# Reshaping a minibinder against cold shock-like protein CspA

The binder covers a face of CspA where β-strands display exposed aromatic side chains, bordered by loops carrying lysines and acidic residues. Cold shock proteins use this face to hold single-stranded nucleic acids.

Target sequence: MATGTVKWFNDSKGFGFITPDDGSEDLFAHFSAINMNGFKTLKEGEKVSFEVTQGPKGKQASNIQRA

Starting binder, 94 residues: SKEEEARFTISILDELISLFENGEPSKKNLRKILKEIEKAGYESLVTQMIIEVLEDLLDEEEISEKEINEALEIFKKLRSYTKEKLAKIIKASQ

Predicted structure:
């Protein structure tokens, strides 16, 4: 379980980046990894919790929830 | 190198932003840029996002002004991100 801030998210394409609180490298966030009711979207500056997973194109955030 | 990849990515994004801001991008020009990205062979998440945006536009029957503006916003965000990453790479190498 990690926490961070949404750096940017595009609703139309359903992806963006999260900046982890621990100062580690920004993580890719896809709308399919968002675990929230209602609209699966993120807002710039929103605090989130997530898990870090290793994908074929780099590290990604999974199981993304509002913190 | 990561520095070379970042500089290439910024160059591609600058080209795309210019193309989209100066007029409606043609599918011919979008395919040309997509081929340049594929030729470079980088496998970063930013590169994959650029490819996905271009492929989605190429799949449209006609590219609307709304789609052009959305793509432009995405390219500008990716450029800002990549420039920040490049700056960190350069600083770490000093």
């Amino acid at each position: 379980m990690a926490t961070g801030t949404v750096k940017w998210f595009n609703d139309s394409k359903g992806f963006g980046f999260i900046t982890p609180d621990d100062g580690s490298e920004d993580l890719f966030a896809h709308f399919s990894a968002i675990n929230m009711n209602g609209f699966k979207t993120l807002k710039e500056g929103e605090k989130v919790s997530f898990e870090v997973t290793q994908g074929p194109k780099g590290k990604q955030a999974s199981n993304i929830q509002r913190a | 190198s990561k520095e070379e990849e970042a500089r290439f990515t910024i160059s591609i994004l600058d080209e795309l932003i210019s193309l989209f801001e100066n007029g409606e991008p043609s599918k011919k020009n979008l395919r040309k840029i997509l081929k340049e990205i594929e030729k470079a062979g980088y496998e970063s998440l930013v590169t994959q996002m650029i490819i996905e945006v271009l492929e989605d536009l190429l799949d449209e029957e006609e590219i609307s002004e709304k789609e052009i503006n959305e793509a432009l916003e995405i390219f500008k965000k990716l450029r800002s991100y990549t420039k920040e990453k490049l700056a960190k790479i350069i600083k770490a190498s000093q």

From binder helix 3, L45 rests against target F28 and K57, M49 covers target F15, F17 and F28, and D56 forms a salt bridge with target K13. From helix 4, I74 meets target N10 and K13, K77 lies against target W8, and Y81 touches target F17 and D26. Binder E84 and K85 pair with target K7 and E25, respectively.

All structures and effects on binding here are computed estimates, untested by experiment. Each step edits the working design, meaning the best binder so far.

## 1. L45Q+E52T

Provided L45Q+E52T is present, the binder's hold on the target is predicted to tighten. Binder Q45 keeps leucine's contacts with target F28 and K57, and its amide adds hydrogen bonds to the backbone of target G58 and K59. Binder E52 only grazes target K13, and T52 has no lasting contact. The hydrogen bonds may explain the gain, but neither edit is tested alone. Both enter the working design.

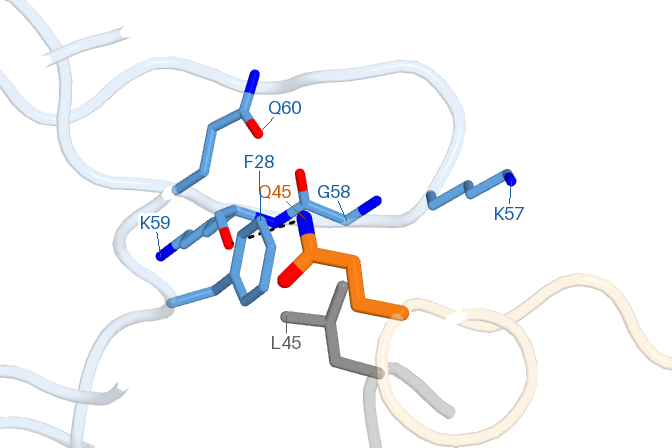
L45Q is shown with target F28, K57, G58, K59 and Q60, with the old side chain gray, the new one orange and target residues blue. In every panel, a dashed line is a polar contact in that particular model; only those that persist from model to model count as bonds in the text.

## 2. E84A

Introducing E84A leaves predicted affinity about the same. In the working design, this helix 4 glutamate sits near target D26, another negative charge, whereas alanine makes no persistent contact. Removing the apparent repulsion brings no clear benefit, so E84 stays.

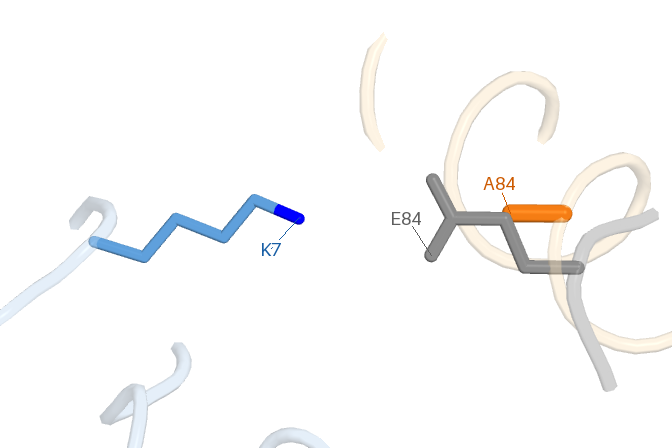
E84A is shown beside target K7.

## 3. M49A+V53L

In the computational screen, M49A+V53L is predicted to weaken binding. Beforehand, binder M49 covers target F15, F17 and F28, while V53, a helical turn along, touches target K13. The variant cannot be placed reliably on the target, so its contacts cannot show which edit is responsible. Neither is kept.

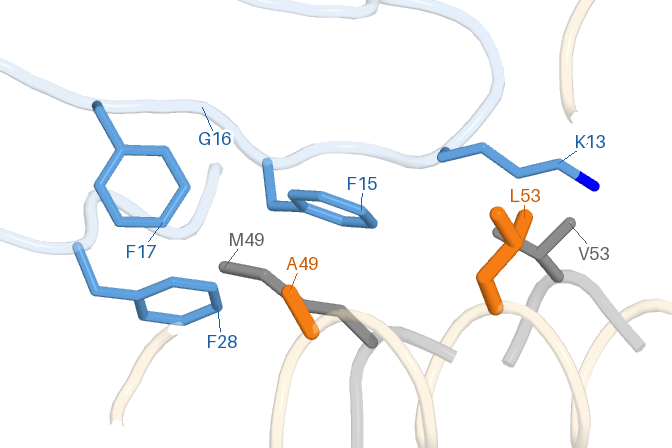
M49A+V53L is shown with target K13, F15, F17 and F28.

## 4. Q45W

With Q45W present, the binder's hold is expected to tighten. Tryptophan gives up glutamine's hydrogen bonds to the target backbone but lies against target F28, K57, G58 and Q60. Its broad ring plausibly buries enough surface to compensate, even though binder M49 loses touch with target F17. W45 joins the working design.

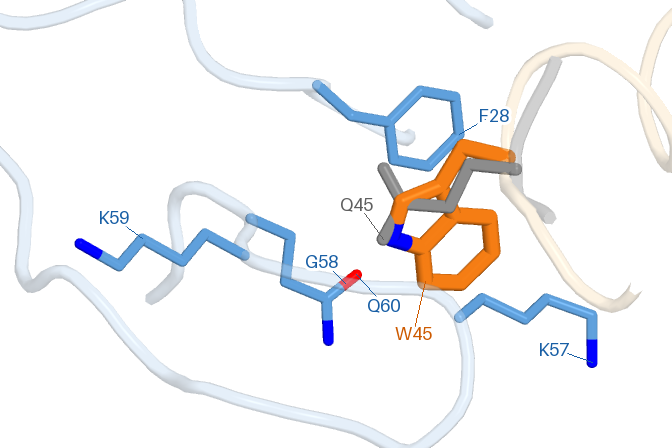
Q45W is shown with target F28 and K57 through Q60.

## 5. E43M+W45L+K88Y

Introducing E43M+W45L+K88Y greatly decreases predicted affinity. Binder E43, in a loop, only brushes target P56 and K57, and K88 in helix 4 scarcely reaches target E25. Binder W45 is much more engaged, making its replacement a natural suspect. However, the edits come together and yield no dependable model of the complex, so the cause is unresolved. All are discarded.

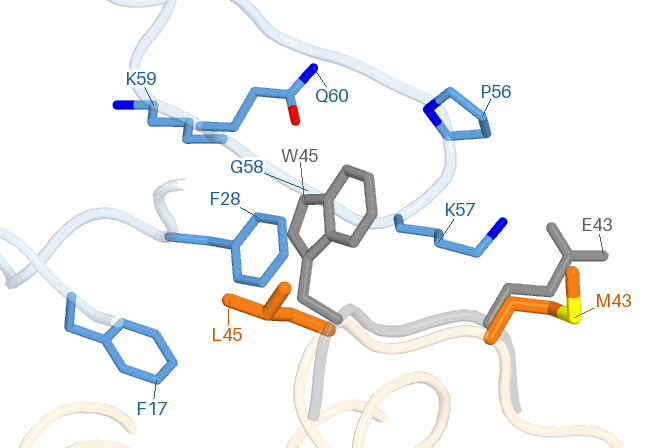
W45L and E43M are shown near target F17, F28 and P56 through Q60, with the variant laid onto the earlier design's pose.

## 6. Q48E

Q48E is predicted to leave binding essentially unchanged. Binder Q48, in helix 3, already leans on target K57, and glutamate adds a salt bridge to it. Binder W45 also gains a hydrogen bond to the backbone of target K59. An exposed charge pair may barely repay the cost of shedding water, which could explain the flat result. Q48 stays.

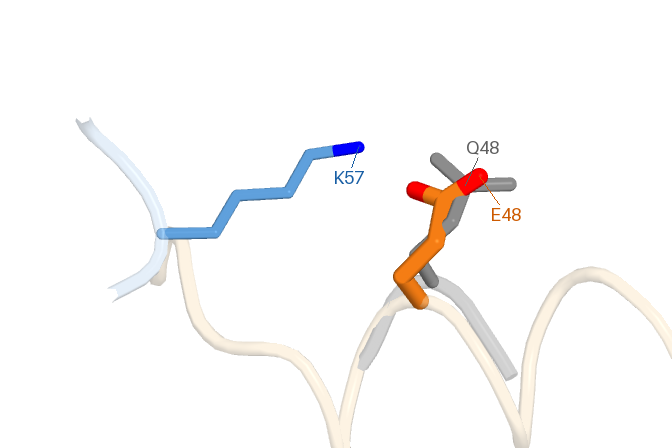
Q48E is shown beside target K57.

## 7. M49A

Provided M49A is present, the modelled hold tightens. Alanine keeps methionine's contacts with target F15 and F28. Meanwhile, binder W45 gains contact with target H30 and a backbone-to-backbone hydrogen bond with target K57, and binder I74 reaches target K13. The shorter side chain may let helix 3 settle more comfortably against the sheet.

A49 is carried forward. The loss in step 3 therefore probably reflects V53L, the pairing of edits, or the different residue then at position 45.

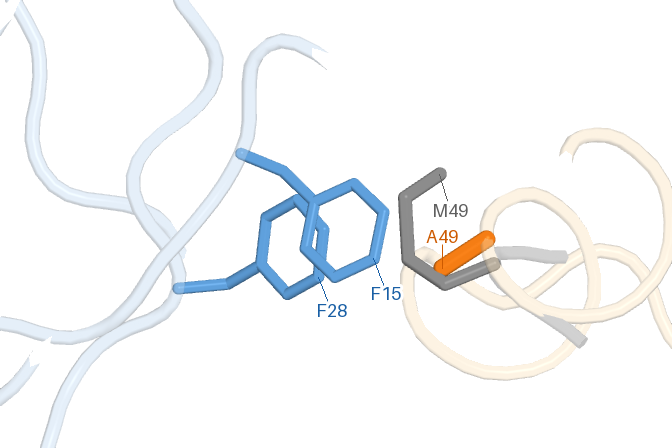
M49A is shown with target F15 and F28.

## 8. K77W+E84D+K88P

Introducing K77W+E84D+K88P sharply decreases computed affinity. In the working design, these helix 4 residues all engage the target: K77 lies on target W8, E84 now pairs with target K7, and K88 touches target E25. The variant has no trustworthy bound arrangement. Proline may disrupt the helix, or tryptophan may crowd target W8, but the effects cannot be separated. None of the edits is retained.

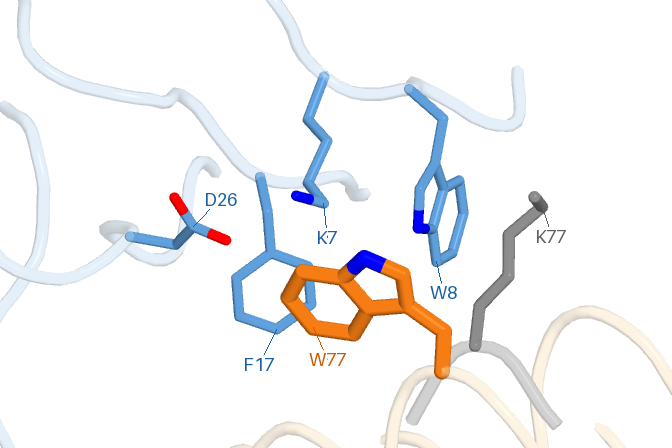
K77W is shown with target K7, W8, F17 and D26.

## 9. V53L+D56S+E73L

In the screen, V53L+D56S+E73L is predicted to weaken binding greatly. Binder V53 and D56 both touch target K13 beforehand, while E73 in helix 4 skims target W8. Uncharged serine cannot preserve the salt bridge from D56 to that lysine. This is only a possible cause, since the edits are combined and the variant's placement is uncertain. The working design stands.

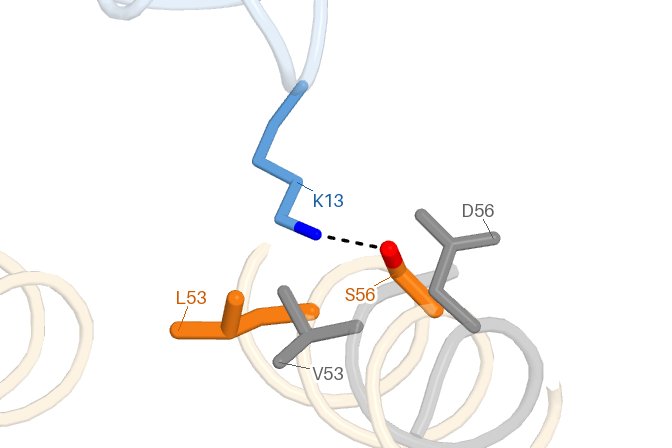
D56S and V53L are shown beside target K13.

## 10. I37V+S44G+W45V

With I37V+S44G+W45V present, the hold is predicted to tighten greatly. The binder shifts on the target. Where W45 spans target F28, H30, K57, G58 and Q60, V45 sits on the strand residues F17, L27 and F28. Binder K2 gains a salt bridge with target E25, and binder E43 settles against target K57. In exchange, binder A49 leaves target F28, and I74 leaves target W8 and F15.

Compact valine may allow a better seating on the hydrophobic strands. Glycine at binder position 44 loses serine's faint contact with target K57 but could help the loop adjust. Position 37, in helix 2, has no sustained target contact before or after. The credit belongs to the set, and all three edits enter the working design.

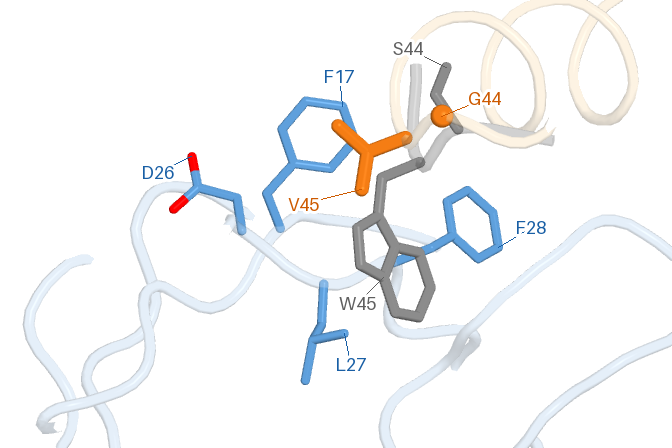
W45V and S44G are shown with target F17, D26, L27 and F28, with the old binder laid onto the new pose.

## 11. K2R

Introducing K2R leaves expected affinity roughly unchanged. At this helix 1 position, either side chain touches target E25 and forms a salt bridge with it. The two positive residues appear interchangeable, and K2 stays.

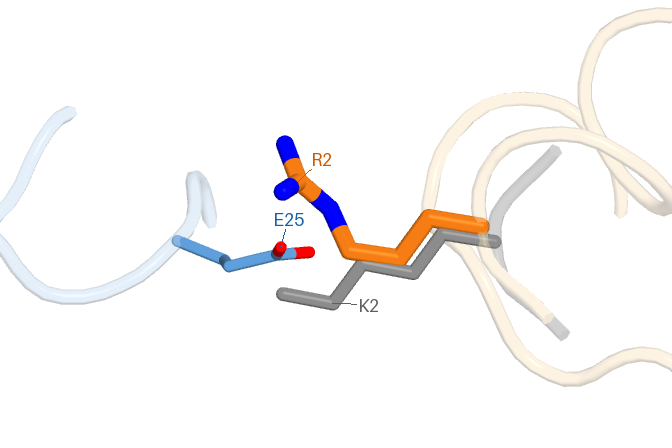
K2R is shown beside target E25.

## 12. A49I

A49I is predicted to weaken binding. Binder A49 touches target F15 and F17, and isoleucine extends that reach to W8 and F28. Elsewhere, though, binder Q48 loses its hydrogen bond to target Q60, T52 leaves target F28, and K2 no longer nestles against target E25. The branched side chain may prop the helix away from the sheet, consistent with step 7. A residue can gain contacts at its neighbours' expense. A49 stays.

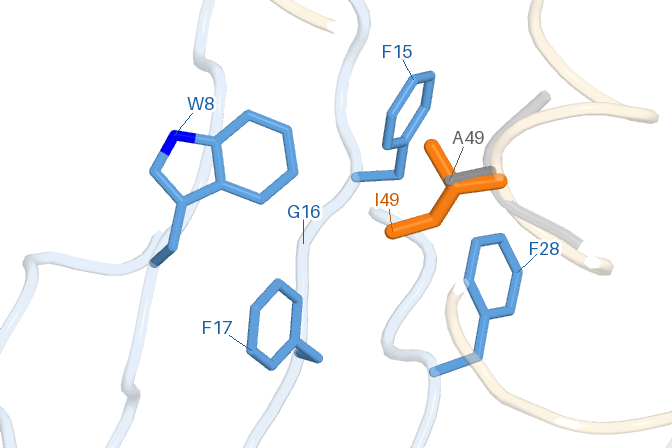
A49I is shown with target W8, F15, F17 and F28.

## 13. V45A

Provided V45A is present, the hold is expected to loosen. Alanine still touches target F17, L27 and F28, while binder A49 gains target F28 and binder T52 loses target F15. Although position 45 keeps its partners, alanine probably fills the space among them less completely. The working design keeps V45.

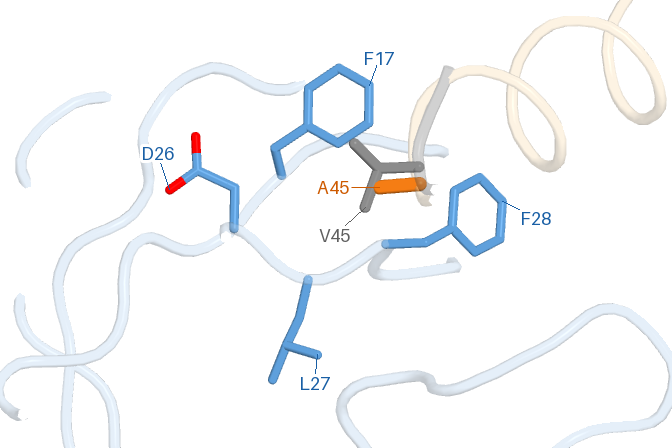
V45A is shown with target F17, D26, L27 and F28.

## 14. E24L+V53L

Introducing E24L+V53L leaves modelled affinity about the same. Binder loop position 24 has no regular target partner in either form. Binder L53 keeps valine's contact with target F15 and adds K13, while binder D56 loses its packing against that lysine. The gain and loss may cancel. Neither edit is adopted.

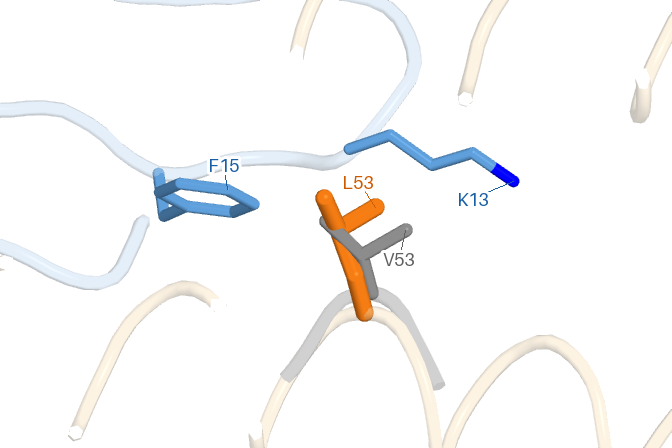
V53L is shown with target K13 and F15.

## 15. A6L+V53L

In the screen, A6L+V53L is predicted to leave binding much as it is. Position 6, in binder helix 1, makes no stable target contact either way. Here L53 trades target F15 for K13, and binder D56 again loses packing there. Leucine at 53 seems tolerated in this working design without evident benefit, and both edits are dropped.

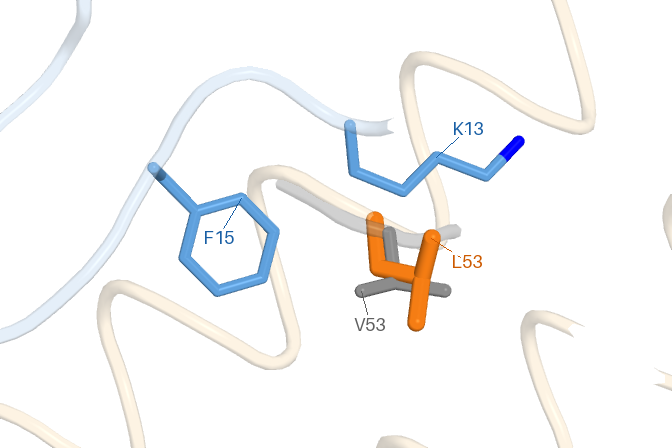
V53L is shown beside target K13 and F15.

## 16. K35N+T47I

With K35N+T47I present, the predicted hold stays about level. Neither position 35 in binder helix 2 nor position 47 in helix 3 consistently touches the target, before or after. Binder V46 gains contact with target F17, while binder K85 loses a salt bridge with target D26 and K2 loses packing against target E25. The working design is unchanged.

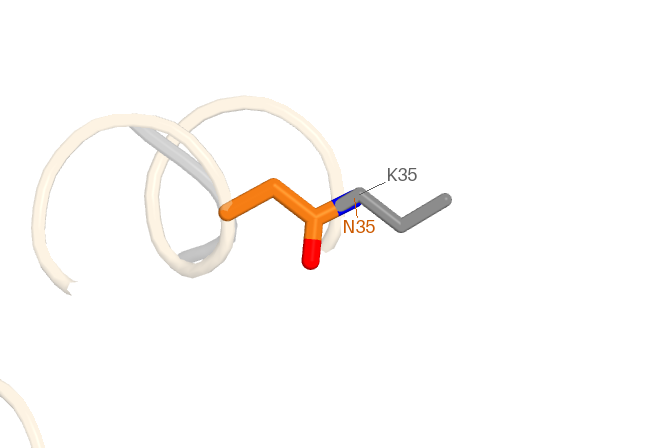
K35N is shown with no target residue close enough to be drawn.

## 17. K2R+N69K

Introducing K2R+N69K leaves computed affinity essentially unchanged. Binder R2 preserves the salt bridge with target E25, though not the close packing, and binder V46 picks up target F17. Position 69 in helix 4 has no lasting target contact with either side chain. As in step 11, either positive residue seems to serve at position 2. Neither edit is kept.

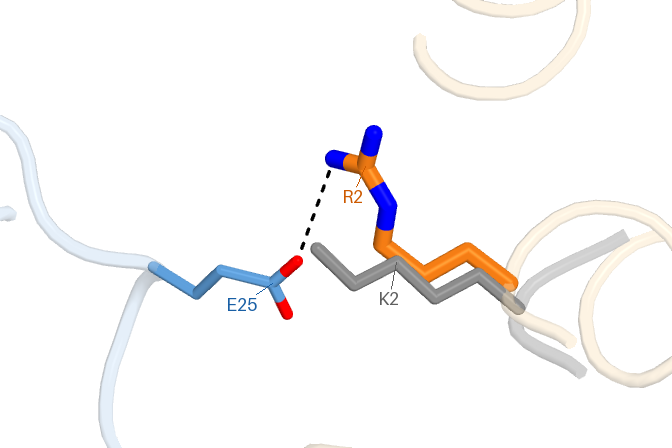
K2R is shown next to target E25.

## What the predictions favor against CspA

The best design comes from step 10 and is predicted to bind far better than the start, with a confidently modelled interface. Relative to the starting binder, it carries I37V+S44G+L45V+M49A+E52T.

Final binder: SKEEEARFTISILDELISLFENGEPSKKNLRKILKEVEKAGYEGVVTQAIITVLEDLLDEEEISEKEINEALEIFKKLRSYTKEKLAKIIKASQ

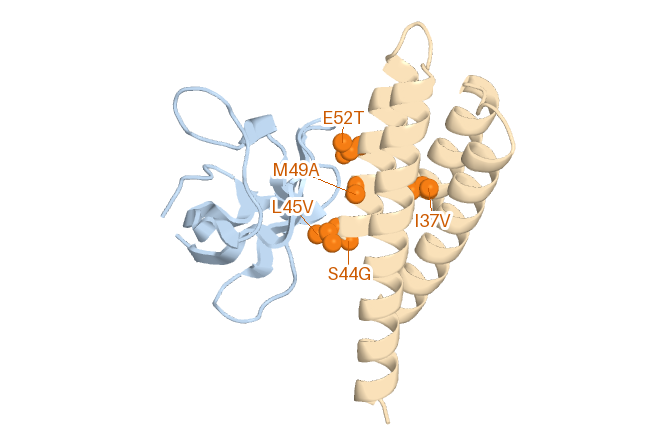
The final complex shows the target in pale blue and the binder in pale orange, with side chains that differ from the start as orange spheres.

The predictions favor compact side chains where binder helix 3 crosses target F15, F17 and F28. The clearest case is position 49, where alanine outperforms methionine and isoleucine in single edits. Position 45 appears to need some hydrophobic bulk, matched to how the binder sits: tryptophan beats glutamine in the earlier arrangement, and valine beats alanine in the final one. Binder T52 and V53 complete this patch. From helix 4, K77, L78 and Y81 together cover target W8 and F17, although their individual contributions are untested.

Around that centre, the favored design offers complementary polar groups. Binder K2 pairs with target E25, E55 with target K57, D56 with target K13, and K85 with target D26. Binder Q48 hydrogen-bonds to target Q60 and the K59 backbone. Adjusting charge at binder position 48 or 84 brings no clear predicted gain.

The predictions argue against enlarging binder A49 or shrinking V45, and, less specifically, against combined edits that remove the D56 charge or put tryptophan and proline into helix 4. They favor a close-fitting, largely nonpolar surface over the target's aromatic rings, with matching charges around its edge.